Researcher: The target is a bacterial plasmid stabilization system protein. Its site combines an exposed strand with neighbouring helices.

Target sequence: MTNLNENINYTVVISIDAGEFFESASATLQKKLNRCFERLKINPRNHPNIKSLKGELSGYYRYRVGDYRVIYEINDDLKLVTIIFIAYRSKVYE

Starting minibinder, 63 residues: MKLTHYMGPDNFAPENMTEEEIEAAREEAIAIVKARFPGAKDLEFQVKEFKNGRSYASLDFER

Structure prediction before any mutation:
Amino acid sequence: MTNLNENINYTVVISIDAGEFFESASATLQKKLNRCFERLKINPRNHPNIKSLKGELSGYYRYRVGDYRVIYEINDDLKLVTIIFIAYRSKVYE
Amino acid sequence: MKLTHYMGPDNFAPENMTEEEIEAAREEAIAIVKARFPGAKDLEFQVKEFKNGRSYASLDFER
């Protein structure tokens, strides 16, 4: 049986809005966001900080980074993660 | 829609690379984007900096 924890590499692309947030973030937050992006390249589903969203954002995922949430979608056929936006936790209800 | 292919410092550290290595990384990034987005256009490769001074790369494109 295939070992499901083998390296599955995804390509991470970032929307303009999320990119602007990243560039304006503090040095500390940028470091944490970089770790998030690197984790998503490896496994965008299985991590304590990841949750599948419901309601209006059904089909999206969020990754918790401190007080912020990184909202993204996954395309498994293309091995692609798209970061849609990054927002403070009060703007993202599950 | 405009997107960015992100190459963080674990995968791309231009301060430690020759011009040849940087050009090879640029070409690889373009190939990756075109494979995922065959209609990608206006591709623009940039080296950017974190606020802590370390560098990373982005390949901006219109999907």
């Amino acid at each position: 049986m295939t070992n499901l924890n083998e390296n599955i590499n995804y390509t991470v692309v970032i929307s303009i809005d999320a990119g602007e947030f990243f560039e304006s973030a503090s040095a500390t937050l940028q470091k944490k966001l970089n770790r998030c992006f690197e984790r998503l390249k490896i496994n965008p589903r299985n991590h304590p900080n990841i949750k599948s969203l419901k309601g209006e954002l059904s089909g999206y995922y969020r990754y918790r980074v401190g007080d912020y949430r990184v909202i993204y979608e996954i395309n498994d056929d293309l091995k692609l993660v798209t970061i849609i936006f990054i927002a403070y936790r009060s703007k993202v209800y599950e | 829609m405009k997107l960015t292919h992100y190459m963080g410092p674990d995968n791309f550290a231009p301060e430690n690379m020759t011009e040849e290595e940087i050009e090879a990384a640029r070409e690889e990034a373009i190939a990756i984007v075109k494979a995922r987005f065959p209609g990608a256009k206006d591709l623009e490769f940039q080296v950017k900096e974190f606020k802590n001074g370390r560098s990373y790369a982005s390949l901006d494109f219109e999907r």

How do they meet?

Modeller: The binder's first strand pairs with the backbone of target Ile14. Binder Tyr6, Phe50 and Tyr56 gather around target Phe22, while binder Phe37 and Phe61 cover target Val13. All structures and binding effects here come from computation, not measurement.

Researcher: Each variant alters the incumbent, the best binder so far. What does p.Phe50Asp do?

Modeller: Computed binding goes down sharply. Phe50, on the binder's second strand, rests against target Phe22, Gln30 and Asn34. Trading its ring for a small charged group probably removes packing this design needs, though the variant cannot be placed reliably.

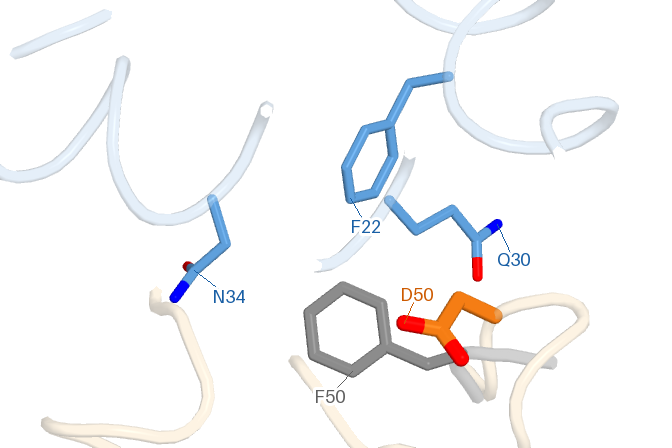
Binder p.Phe50Asp beside target Phe22, Gln30 and Asn34, with the old side chain gray, the new orange and target residues blue. In every panel, a dashed line is a polar contact in that particular model; the text goes by what most predictions agree on, which may be fewer bonds.

Researcher: And p.His5Leu + p.Lys48Glu?

Modeller: The pair is predicted to weaken binding. Binder His5 only grazes the target strand, but Lys48 forms a salt bridge with target Glu23. Glutamate could turn that attraction into repulsion, although no dependable pose confirms this.

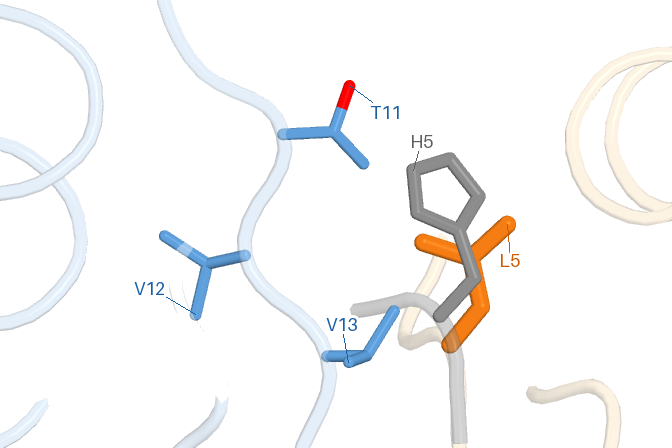
Binder p.His5Leu beside target Thr11, Val12 and Val13.

Researcher: What about p.Tyr6Gln + p.Lys48Arg?

Modeller: That is predicted to be very damaging, and the pose is uncertain. Binder Tyr6 contacts target Ile14, Phe22 and Phe37 and hydrogen-bonds to Asn34. Arginine preserves the charge at 48, so the lost ring is the likelier cause.

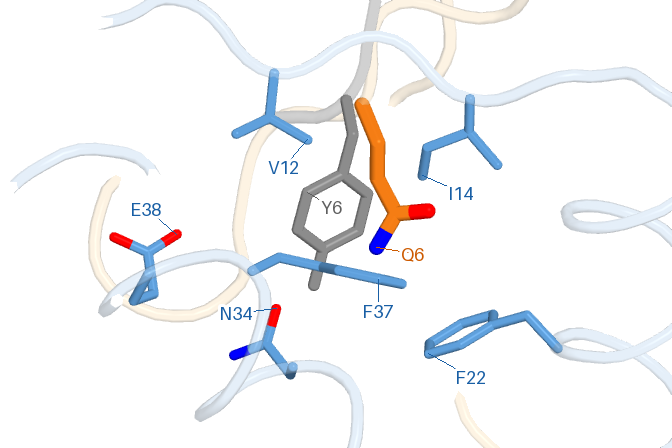
Binder p.Tyr6Gln with target Ile14, Phe22, Asn34 and Phe37.

Researcher: How does p.Phe50Tyr fare?

Modeller: Computed binding goes down, leaving no trustworthy pose. Tyrosine adds only a hydroxyl, which may fit poorly near target Phe22, Gln30 and Asn34 as this binder sits.

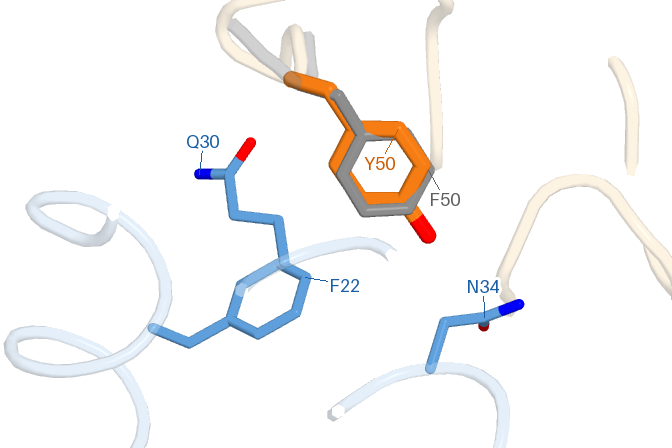
Binder p.Phe50Tyr beside target Phe22, Gln30 and Asn34.

Researcher: And p.Thr4Met?

Modeller: It is predicted to strengthen binding and becomes the incumbent. This first-strand position keeps its backbone hydrogen bond to target Ile14, and the longer, nonpolar side chain now lies against that isoleucine, plausibly burying more hydrophobic surface.

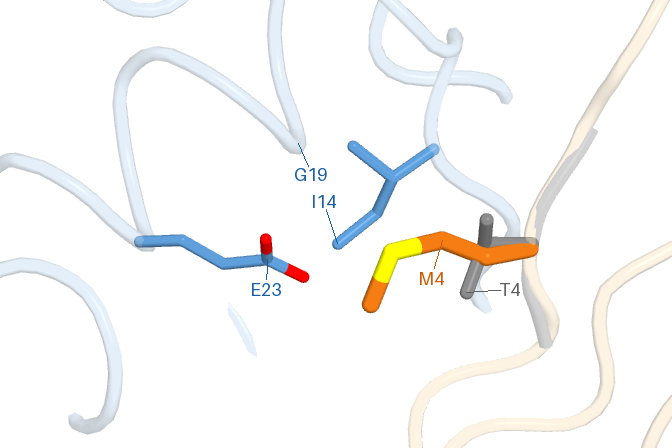
Binder p.Thr4Met with target Ile14, Gly19 and Glu23.

Researcher: What comes of p.Arg36Val + p.Asn52Glu?

Modeller: Computed binding goes up, and both replacements carry forward. On the binder's helix, valine gives up arginine's hydrogen bond to the target Leu78 backbone but nestles against both Leu78 and Leu80. Binder loop position 52 skims target Ala27 either way. Hydrophobic fit may explain the gain, though neither replacement is isolated.

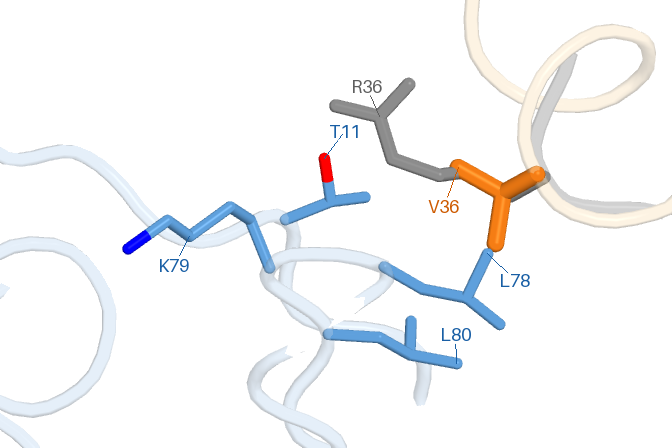
Binder p.Arg36Val near target Thr11, Leu78 and Leu80.

Researcher: And p.Asp10Lys + p.Lys51Gln?

Modeller: These loop replacements are predicted to be damaging. Lys10 removes a negative charge near target Glu38, which should help. However, Gln51 loses packing against target Ala25 and Ser26 and moves a hydrogen bond from the Ser24 backbone to that of Glu23, perhaps outweighing the relief.

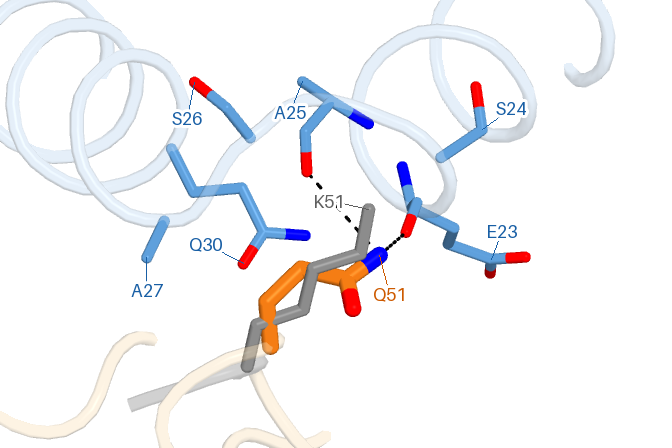
Binder p.Lys51Gln with target Glu23 through Ala27, and Gln30.

Researcher: What does p.Tyr56Asp do?

Modeller: It is predicted to weaken binding greatly. Tyr56, on the binder's third strand, leans on target Phe22. No reliable pose emerges, but a short carboxylate is presumably a poor partner for that ring.

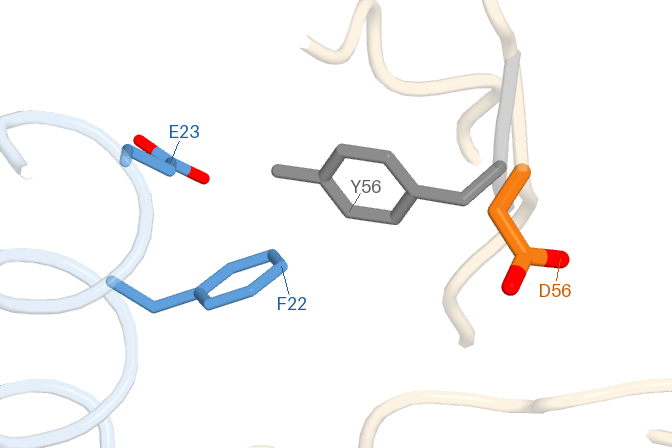
Binder p.Tyr56Asp beside target Phe22 and Glu23.

Researcher: How about p.His5Arg + p.Phe50Tyr?

Modeller: The combination is predicted to be advantageous and becomes the incumbent. The strand pairing shifts: binder Arg5 takes over Met4's backbone bond to target Ile14, lies against Ile14 and Ile16, and forms a salt bridge with Glu23. Binder Leu3 pairs with target Ile16, while binder Tyr6 leaves target Ile14 and Phe22 for Thr11.

Binder Tyr50 retains contact with target Phe22 and hydrogen-bonds to Asn34. Since tyrosine alone lowers computed binding in the starting design, its value seems to depend on context.

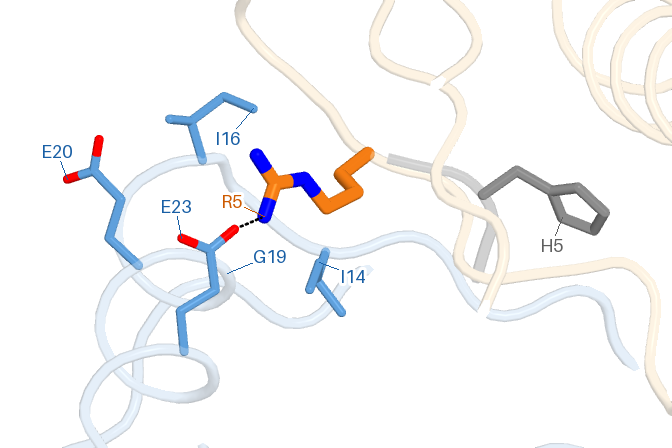
Binder p.His5Arg with target Ile14, Ile16 and Glu23.

Researcher: And p.Arg5Leu + p.Ile32Tyr?

Modeller: Computed binding goes down steeply. Tyr32, on the binder's helix, gains a hydrogen bond to target Thr11, but Leu5 loses arginine's bonds to target Ile14 and Glu23. The strand slips back to its earlier pairing, which may contribute.

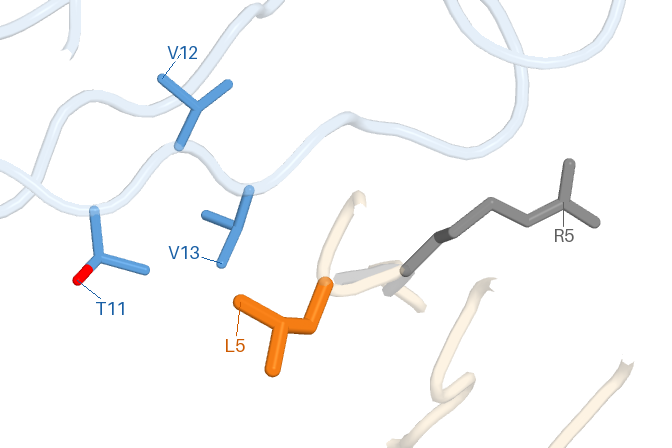
Binder p.Arg5Leu beside target Thr11, Val12 and Val13.

Researcher: What about p.Asp60Tyr?

Modeller: This is predicted to be severely damaging. The third-strand aspartate hardly reaches target Ile16, whereas tyrosine presses against it and hydrogen-bonds to Glu23. Binder Arg5 uses those same partners and loses its backbone bond as the pose shifts, suggesting competition for one spot.

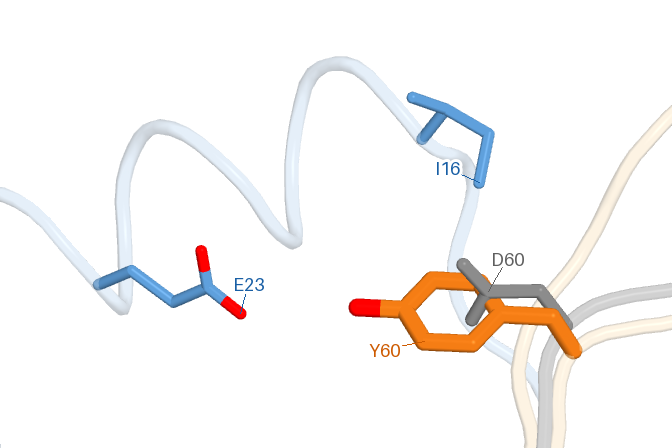
Binder p.Asp60Tyr with target Ile16 and Glu23.

Researcher: And p.Met7Pro?

Modeller: Computed binding goes far down. In the incumbent, binder Met7 sits against target Ile14, Phe22 and Phe37, the patch binder Tyr6 covers initially. Proline merely brushes target Asn34, and the pairing shifts. It probably both vacates the patch and distorts the strand, having a constrained backbone without an amide hydrogen.

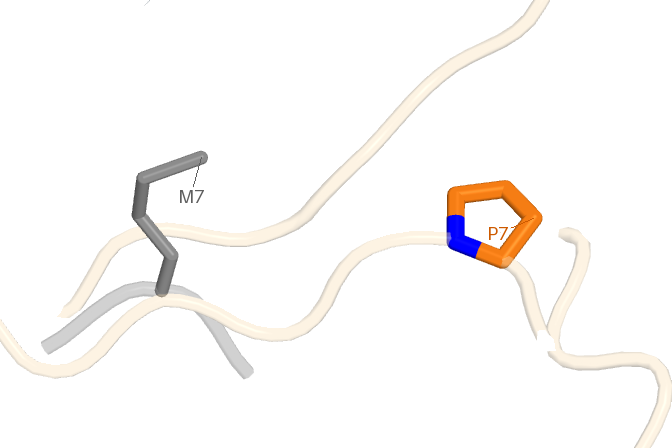
Close-up of binder p.Met7Pro.

Researcher: What does p.Arg5Leu do alone?

Modeller: It is predicted to weaken binding. The salt bridge to target Glu23 disappears, and binder Met4 again pairs with target Ile14, suggesting that arginine holds the newer alignment. The drop is smaller than with p.Ile32Tyr included, so that tyrosine apparently adds a cost.

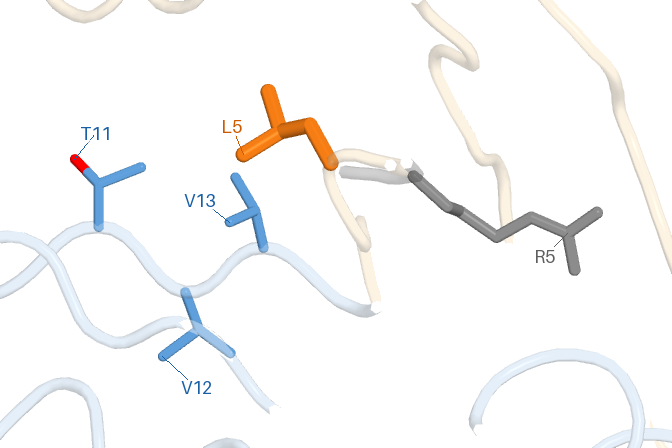
Binder p.Arg5Leu near target Thr11, Val12 and Val13.

Researcher: And p.Arg5Tyr + p.Met7Pro?

Modeller: Together they are predicted to be highly damaging. The pose shifts, with Tyr5 against target Thr11 and Pro7 only skirting target Glu38 and Lys41. Losing both arginine's salt bridge and methionine's packing is a plausible cause.

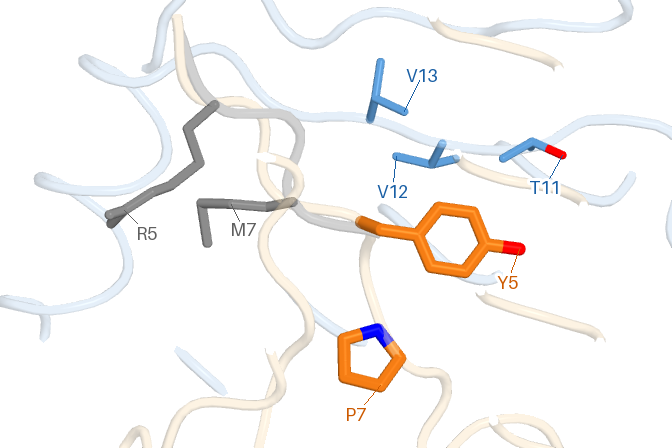
Binder p.Arg5Tyr + p.Met7Pro with target Thr11, Val12 and Val13.

Researcher: How does p.Lys2Gln + p.Ile32Met fare?

Modeller: Computed binding goes down. Binder position 2 has no lasting target contact either way, and Met32 gains packing against target Thr11. The contacts do not explain this result.

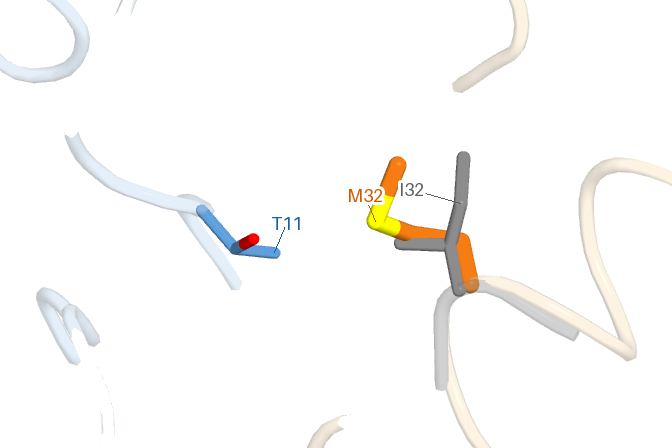
Binder p.Ile32Met beside target Thr11.

Researcher: What about p.Met4Val + p.Arg5Tyr?

Modeller: The variant is predicted to weaken binding drastically, and its placement is unclear. Valine may be too short to match methionine against target Ile14 and Ser15, while tyrosine cannot form a salt bridge with target Glu23. Their shares cannot be separated.

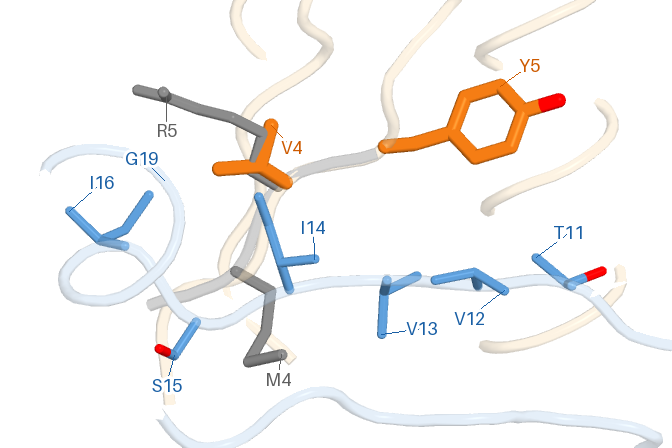
Binder p.Met4Val + p.Arg5Tyr with target Thr11 through Ile16, and Gly19.

Researcher: And p.Val36Arg + p.Tyr50Asp?

Modeller: The pair is predicted to be tolerated, with binding about unchanged, so the incumbent stays. Arg36 hydrogen-bonds to target Thr11 but leaves Leu78, and Asp50 gives up target Phe22. New packing elsewhere, including binder Asp60 against target Ile16, may compensate. Position 50 thus appears less dependent on a ring here than in the starting design.

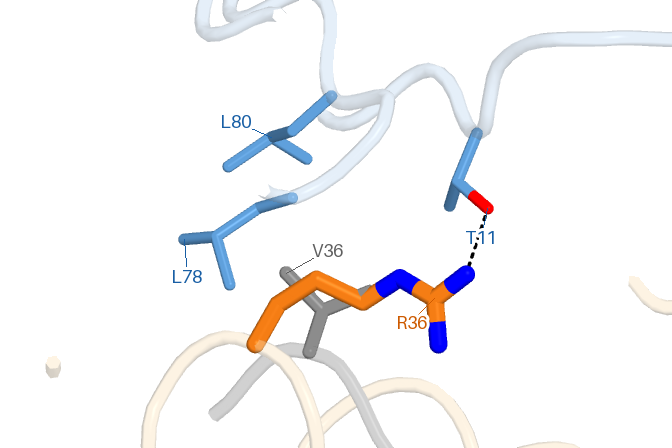
Binder p.Val36Arg near target Thr11, Leu78 and Leu80.

Researcher: Which design is best overall?

Modeller: The one carrying p.Thr4Met + p.His5Arg + p.Arg36Val + p.Phe50Tyr + p.Asn52Glu. Its computed binding is far above the starting design's, and its interface is confidently predicted.

Final sequence: MKLMRYMGPDNFAPENMTEEEIEAAREEAIAIVKAVFPGAKDLEFQVKEYKEGRSYASLDFER

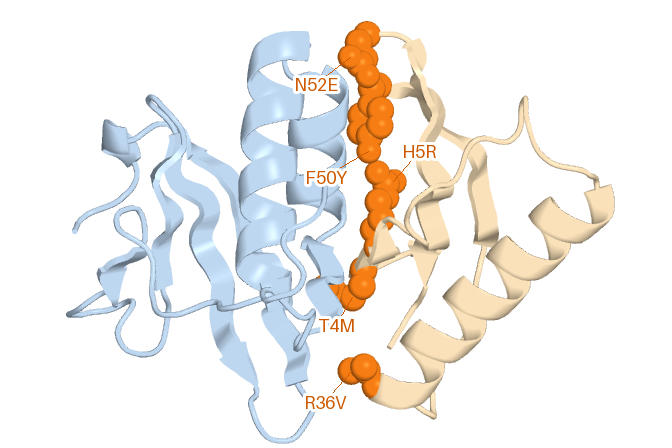
The final complex, target pale blue and binder pale orange, with side chains that differ from the start as orange spheres.

Researcher: What does this target want from a binder?

Modeller: The predictions favor a strand paired with target Ile14 and Ile16. It carries methionine at binder position 4 for packing, arginine at 5 to reach target Glu23, and hydrophobic methionine at 7 against target Ile14, Phe22 and Phe37.

Around that strand, they favor an aromatic binder residue 56 against target Phe22 and, depending on context, another at 50. Valine at binder 36 beside the target's leucines, and lysines at binder 48 and 51, also look suitable, though that evidence comes from paired replacements.

They argue against proline at binder 7, aspartate at 56, leucine at 5, tyrosine at 60 and probably larger residues at 32. An added local contact appears worth little when it disturbs the strand pairing.